Redesigning a minibinder for a winged helix-turn-helix regulator

The target was a winged helix-turn-helix transcriptional regulator from Fodinicola feengrottensis.

Target sequence: MPSAYDIYDPDCPSRQLLTLIAQRWSVLVLHALDEGVSRPADLGRRIGGISQKMLTQTLRDLIRAGLVDRTPYPEVPPRVEYTLTDAGREIAPLLAAICDWAEKHTATAISVAGTVEPPRRREVLGSPYDHP

Starting binder sequence: SSELEAIIEALKDEVFASFDEVLAKARELDDFESEAYKKLAEKMDYHFSVIIDDESSADEILEAIRQANVYYRRYMAYLAAQ

Co-folded model of the target and the binder:
């Protein structure tokens, strides 16, 4: 069945899915799951800077979107794992490529993390740009 | 009620922040391989999974928060004794 959705339609529901997977924490969580990290505590350790609130919200959103499965195991103590669904495994290679691209081009991202040369000051030139 | 929901969300935020503190402390002290940390992490994984599960009742969520706080305090006491 061909898709009836048109991503260029402002009301297209697929834009919500696109917005979700484009968020930083969604990308990083899906990438870590694709690497085989399955326990929430390990995800929190793997993804530097993610708060537990954000991790929990991201996992919930990804589960609701059908990209991640939650599996509780009745062990003592209980063990919980998160894994990619078939849909999650389809997007994961694309997200890995985005991560690789970002790592490759970080040297040109002046001052994003405060570890490289300061960006050139456009205000020194006094050139405000009006957008038509 | 919306007031009860707001209280529950605040309690969730507090216990999430407690585990953020745990991760920061365990990283600082290189404690990730201790039996104490591993036990805490397993318990937090379970209770946080109850908190995010759409099937969980308010009572189940509140109990998960209570239990997570017990394990948080136990781990922090362990670190203080080191």
């Amino acid at each position: 069945m061909p898709s009836a959705y048109d991503i260029y339609d402002p009301d297209c529901p697929s834009r919500q899915l696109l917005t979700l997977i484009a968020q930083r924490w969604s990308v990083l969580v899906l990438h870590a799951l694709d690497e085989g990290v399955s326990r929430p505590a390990d995800l929190g350790r793997r993804i530097g800077g993610i708060s537990q609130k954000m991790l929990t919200q991201t996992l919930r959103d990804l589960i609701r979107a059908g990209l991640v499965d939650r599996t509780p195991y009745p062990e003592v103590p209980p063990r919980v794992e998160y894994t990619l669904t078939d849909a999650g495994r389809e997007i994961a290679p694309l997200l890995a490529a985005i991560c690789d691209w970002a790592e490759k081009h970080t040297a040109t991202a002046i001052s994003v993390a405060g570890t490289v040369e300061p960006p050139r000051r456009r205000e020194v030139l006094g050139s405000p740009y009006d957008h038509p | 009620s919306s007031e009860l929901e707001a209280i529950i969300e605040a309690l969730k935020d507090e216990v999430f922040a407690s585990f953020d503190e745990v991760l920061a402390k365990a990283r600082e002290l290189d404690d990730f391989e201790s039996e104490a940390y591993k036990k805490l992490a397993e318990k937090m994984d379970y209770h946080f999974s109850v908190i995010i599960d759409d099937e969980s009742s308010a009572d189940e969520i509140l109990e998960a928060i209570r239990q997570a706080n017990v394990y948080y305090r136990r781990y922090m006491a362990y670190l203080a004794a080191q």

Nothing was measured experimentally; all structures and binding effects were computational predictions.

The first candidate was F19->Q + E42->I + S49->D, and the modeled complex suggested much looser binding than for the starting design, the current lead. Binder F19 had rested against target A41 and Q52, binder E42 against target P77, and binder S49 against target R70 and V80, with a hydrogen bond to R70. The candidate had no reliable pose, so its contacts could not be read.

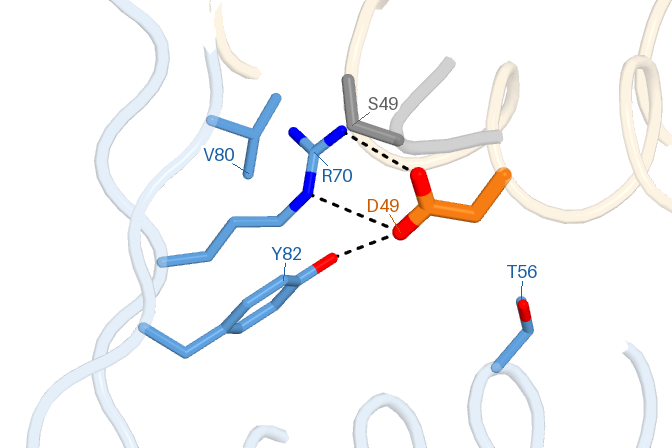
S49->D near target T56, R70, V80 and Y82, with the old side chain gray, the new one orange and target residues blue. Only one of the repeated predictions is pictured each time, with dashes for its possible hydrogen bonds; the text goes by what most predictions agree on, which may be fewer bonds.

Between the current lead and F32->Y + I52->D, the better predicted binder was the lead, by far. Binder Y32 still lay against target R45. Binder I52 had touched target T56 and Y82, but aspartate reached only T56. Replacing a hydrophobic side chain with a short, charged one was the likelier cause.

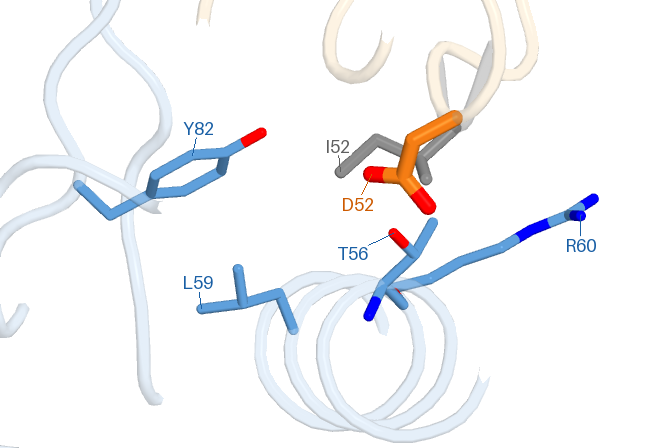
I52->D near target T56, L59, R60 and Y82.

Predicted affinity for D20->V + D45->N fell sharply. Both binder aspartates had hydrogen-bonded to the target backbone, D20 at Q52 and D45 at A41. Valine cannot make such a bond with its side chain, and asparagine lacks the charge that strengthens one. No dependable pose emerged to show which loss mattered.

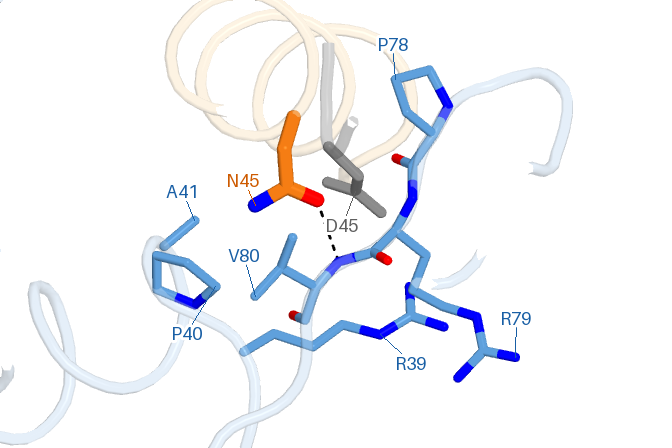
D45->N near target R39, P40, A41 and V80.

The model suggested that I52->V + D54->V left affinity lower than before. The shorter binder V52 kept target T56 but lost Y82, while binder V54 gave up salt bridges to target R60 and R64 and only grazed them. Binder D20 also stopped packing against target Q52. Both reach and charge pairing had diminished, and either could have been responsible.

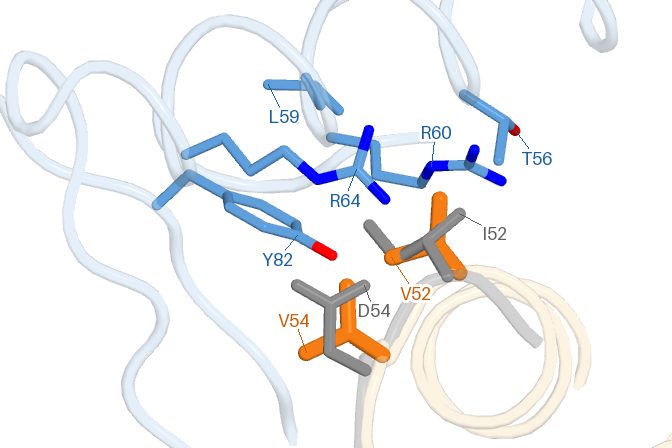
I52->V and D54->V near target T56, R60, R64 and Y82.

F16->Y + Y37->W + S49->L amounted to a predicted downgrade in binding. Binder Y16 kept the phenylalanine's contacts with target Q52, K53 and T56, and W37 lost the tyrosine's faint touch on target A41 and R45. Binder L49 still met target R70 and V80, but without the hydrogen bond, and binder F19 slipped off target A41. The extra bulk apparently did not repay these losses.

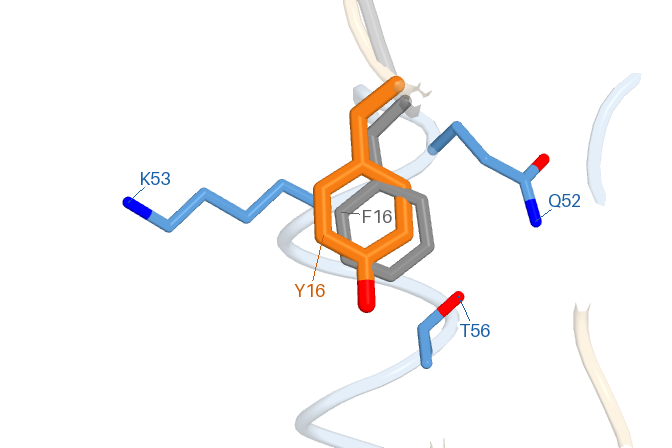
F16->Y near target Q52, K53 and T56.

L23->H + D45->Y greatly weakened predicted binding. Binder L23 had lain against target G44, and binder D45 had fitted against target P40 and A41. A large ring may not suit a site where a small carboxylate meets the backbone, though the pose was too uncertain to confirm this.

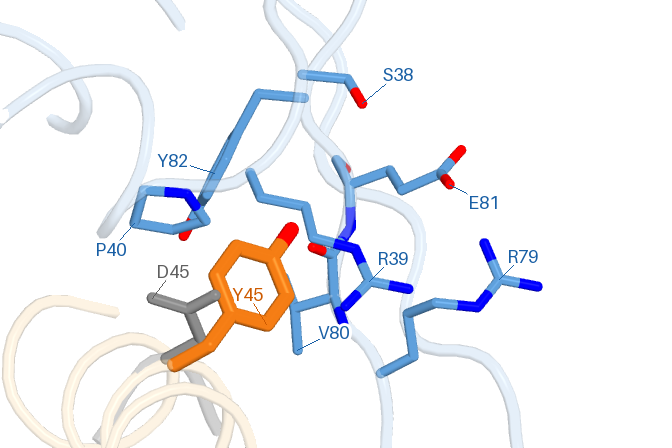
D45->Y, laid onto the lead's pose, near target R39, P40, V80 and Y82.

With L23->F + A41->R + S49->T, the modeled complex suggested looser binding. Binder F23 added target R45 to its contact with G44, and binder R41 hydrogen-bonded to target Q52. However, binder T49 lost target V80 and the hydrogen bond to R70. The pose shifted, gaining contacts at target R45, V76 and P77 while binder D13 and F19 lost packing on target K53 and A41, respectively. New contacts did not guarantee a better overall fit.

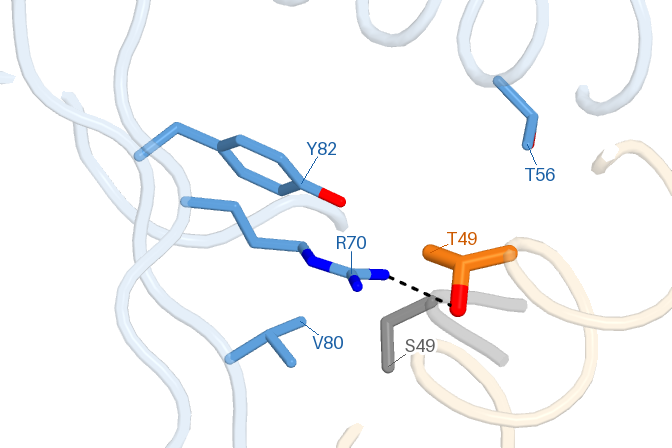
S49->T near target T56, R70, V80 and Y82.

Set against D20->V + Y37->F + E42->Q, the current lead was expected to bind far better. Binder Y37 had hardly met the target, and E42 had touched only target P77. The candidate had no trustworthy pose, but the recurrence of D20->V cast suspicion on the loss of its bond to the target Q52 backbone.

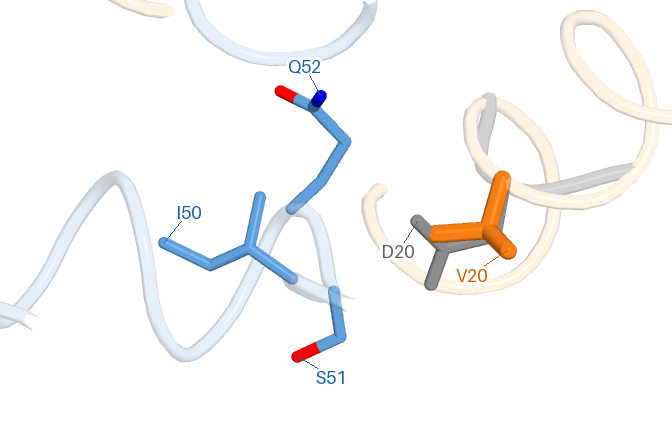
D20->V, laid onto the lead's pose, near target I50, S51 and Q52.

For D20->E + Y46->H + D54->Y, predicted affinity dropped steeply, and no convincing pose was found. Glutamate preserved the charge at binder position 20, but its extra length may have misplaced the carboxylate. The other changes altered the binder ring lying on target P78 and removed the charge paired with target R60 and R64, so length alone could not be blamed.

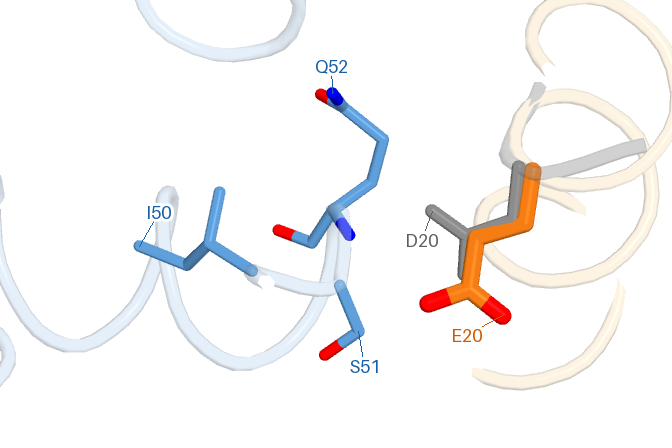
D20->E, laid onto the lead's pose, near target I50, S51 and Q52.

According to the model, F19->H + R27->M + D45->T left affinity far lower. The binder's ring at position 19 became more polar, and it lost the side chains that had bonded to the backbone of target R45 and A41. Methionine has no equivalent of arginine's hydrogen-bond donors, and threonine is a neutral, shorter-reaching substitute for aspartate. The new pose remained unresolved.

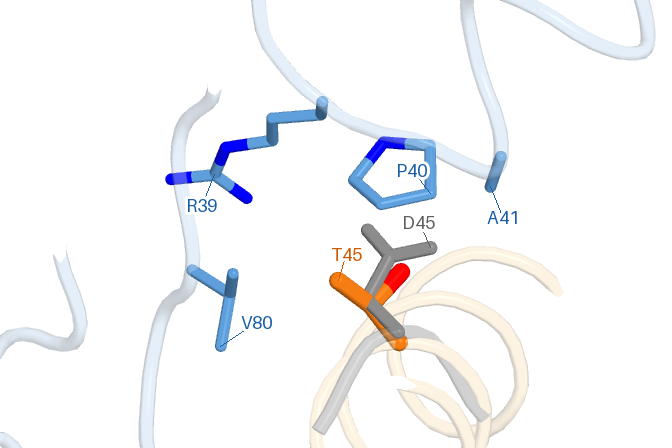
D45->T, laid onto the lead's pose, near target R39, P40, A41 and V80.

F16->V + R27->K was a major predicted downgrade, with no settled pose. Binder F16 had spanned target Q52, K53 and T56, a surface that valine is probably too small to cover. Lysine retained the charge of binder R27, but may not have reproduced its bond to the target R45 backbone.

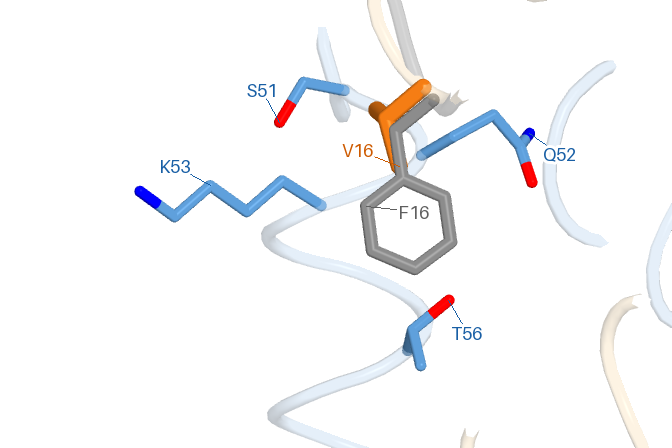
F16->V, laid onto the lead's pose, near target S51, Q52, K53 and T56.

M44->Y + I52->M strengthened predicted binding. Binder M44 had made no lasting contact, whereas tyrosine lay against target A41 and Q52 and hydrogen-bonded to Q52. Binder M52 kept target Y82 and traded T56 for L59 and R60, plausibly because its long, flexible chain could reach farther. Elsewhere, binder L23 and E33 engaged target R45, and binder D45 packed on target R39 instead of A41. Binder F48 left target Q52, and binder D54 lost its salt bridge to target R64. Both changes were carried forward as the current lead, their separate contributions unknown.

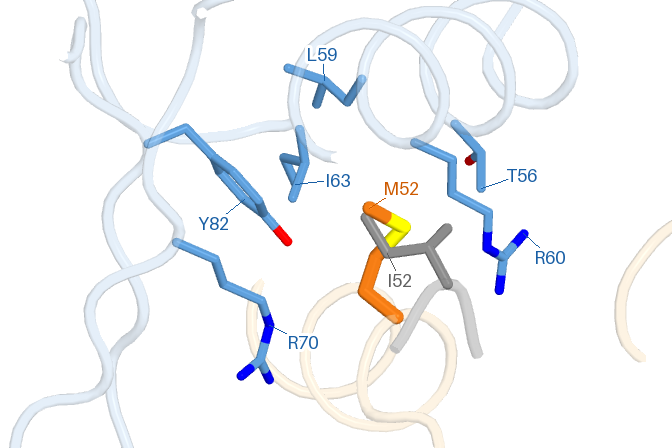
I52->M near target T56, L59, R60, I63 and Y82.

Modeling of F16->N + F19->I + D20->S suggested much looser binding than for the new lead. All three positions in the binder's first helix had converged on target Q52. Losing both aromatic rings and the carboxylate probably dismantled that patch, and no credible pose remained.

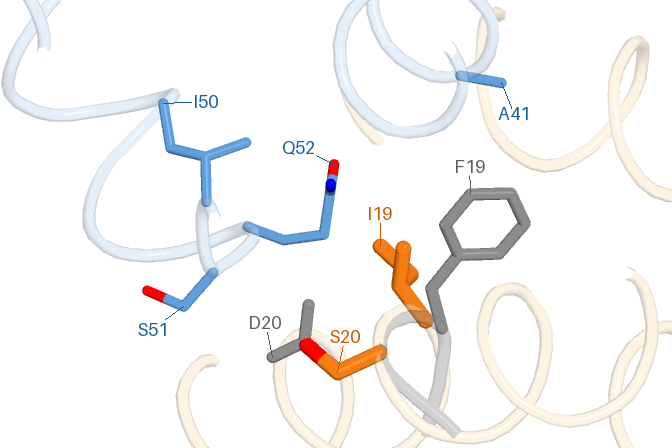
F19->I and D20->S, laid onto the lead's pose, near target A41, I50, S51 and Q52.

Of D13->W + Y37->W + M52->Y and the current lead, the lead was by far the better predicted binder. Tryptophan could not replace the salt bridge from binder D13 to target K53, while binder Y37 had had little contact to lose. A rigid tyrosine may have fitted poorly where methionine met target L59, R60 and Y82, but no firm pose showed this.

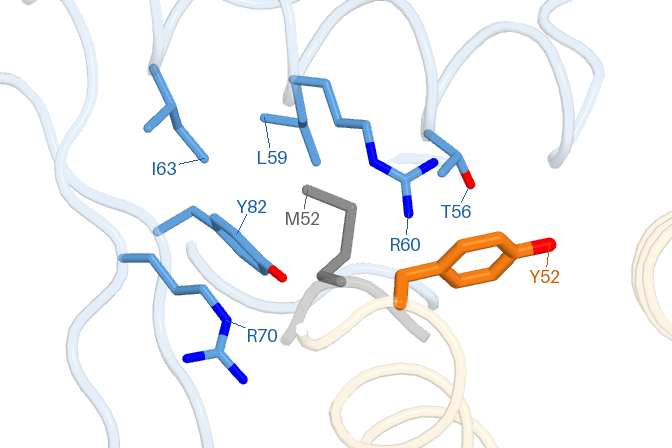
M52->Y, laid onto the lead's pose, near target L59, R60, I63 and Y82.

Predicted affinity for D20->Q + D45->M went down sharply, and the pose was again unreliable. Both binder carboxylates that bonded to the target backbone were gone, and D45 had by now also formed a salt bridge with target R39. Longer, neutral side chains seemed unable to fill these roles.

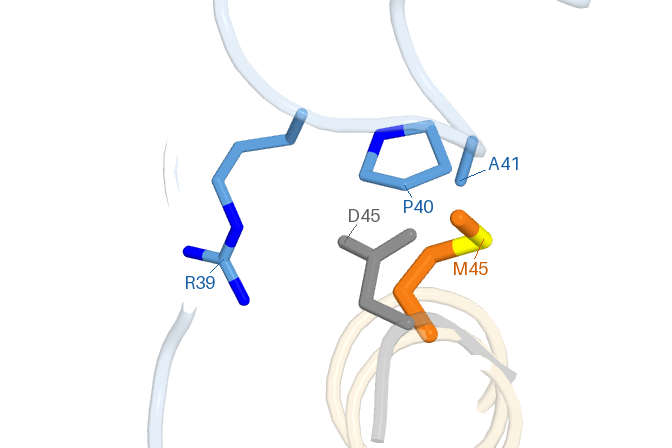
D45->M, laid onto the lead's pose, near target R39, P40 and A41.

The model suggested that L4->E + D53->N + A68->F left affinity higher than before. Binder positions 4 and 68 made no persistent target contact in either form, and the loop residue at 53 only brushed target R70 before and after. Binder D45 lost its packing on target R39. The contacts did not explain the gain, but all three changes were carried into the current lead.

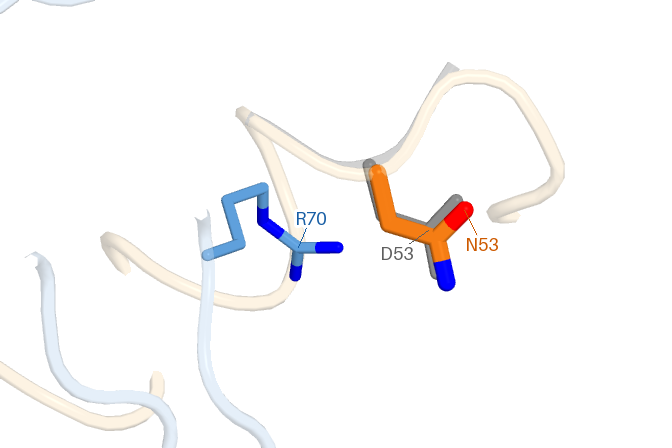
D53->N near target R70.

F19->H + E33->Y + F48->S came out as a severe downgrade in predicted binding. Binder F48 had been nestled among target P40, L55, T56, L59 and Y82, and serine retained only P40. Binder H19 lost target A41, and binder Y33 replaced a salt bridge to target R45 with a hydrogen bond. Vacating the largely hydrophobic site around F48 was probably the greatest cost.

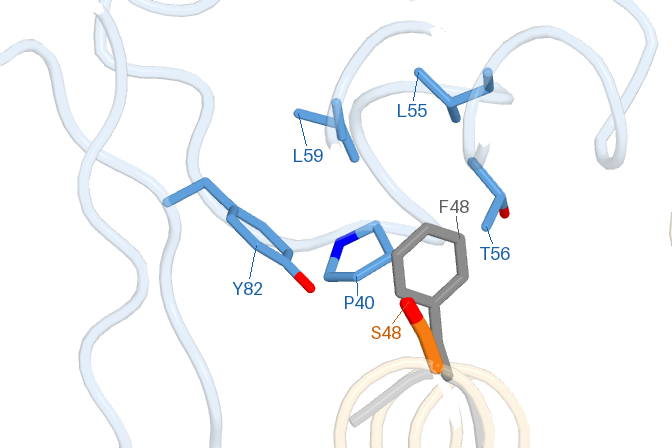
F48->S near target P40, L55, T56, L59 and Y82.

L23->K + E42->S weakened predicted binding. Binder position 42 only skimmed target R39 either way. Binder K23 hydrogen-bonded to the backbone of target G44 and I50 and packed on G44 and Q52, but lost leucine's contact with R45. The new bonds may not have repaid the cost of confining a charged group near that arginine.

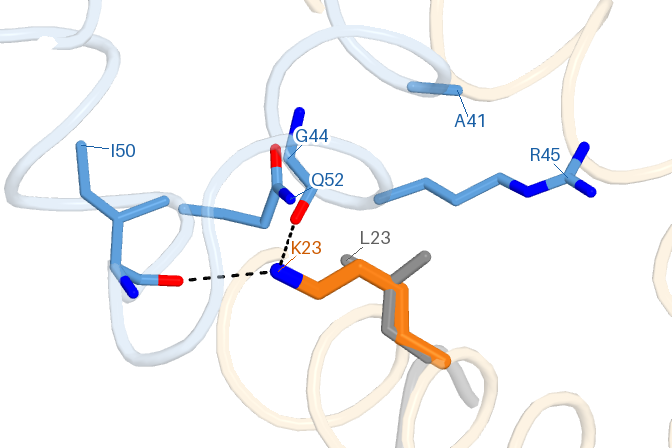
L23->K near target G44, R45, I50 and Q52.

The best design overall combined L4->E + M44->Y + I52->M + D53->N + A68->F. It was predicted to bind far better than the starting design, with a confidently modeled interface.

Final binder sequence: SSEEEAIIEALKDEVFASFDEVLAKARELDDFESEAYKKLAEKYDYHFSVIMNDESSADEILEAIRQFNVYYRRYMAYLAAQ

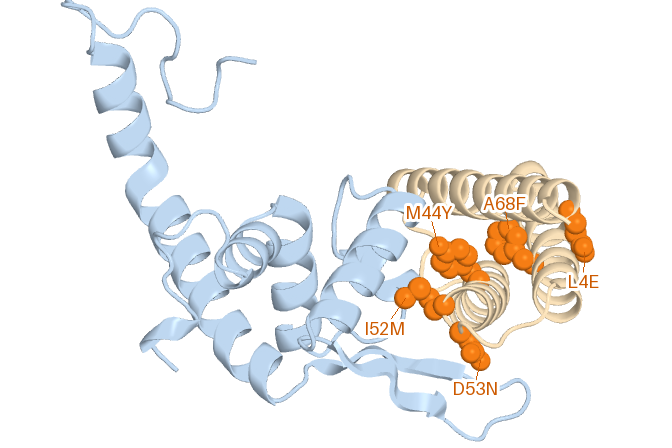
The final complex, with the target pale blue, the binder pale orange and side chains that differ from the start as orange spheres.

Because changes always came in groups, the preferences of individual positions remained inferences. The predictions favored aromatic binder residues around target Q52: F16 extending to K53 and T56, F19 reaching A41, and Y44 adding a hydrogen bond to Q52. On the neighboring hydrophobic surface they favored binder F48 among target P40, L55, T56, L59 and Y82, and a flexible, nonpolar M52 against target L59, R60 and Y82.

They also favored short carboxylates at binder positions 20 and 45, bonded to the backbone of target Q52 and A41; every candidate that replaced either fared far worse. Binder D13, E33 and D45 paired with the positive charges of target K53, R45 and R39. Binder L23, R27 and F32 gathered around target R45, while Y46 lay on target P77 and P78 and a small S49 sat by target R70 and V80.

The predictions argued against shrinking the binder's interface rings, lengthening or neutralizing D20 and D45, enlarging S49, placing a charge at position 23, or putting a short, charged or aromatic side chain at position 52.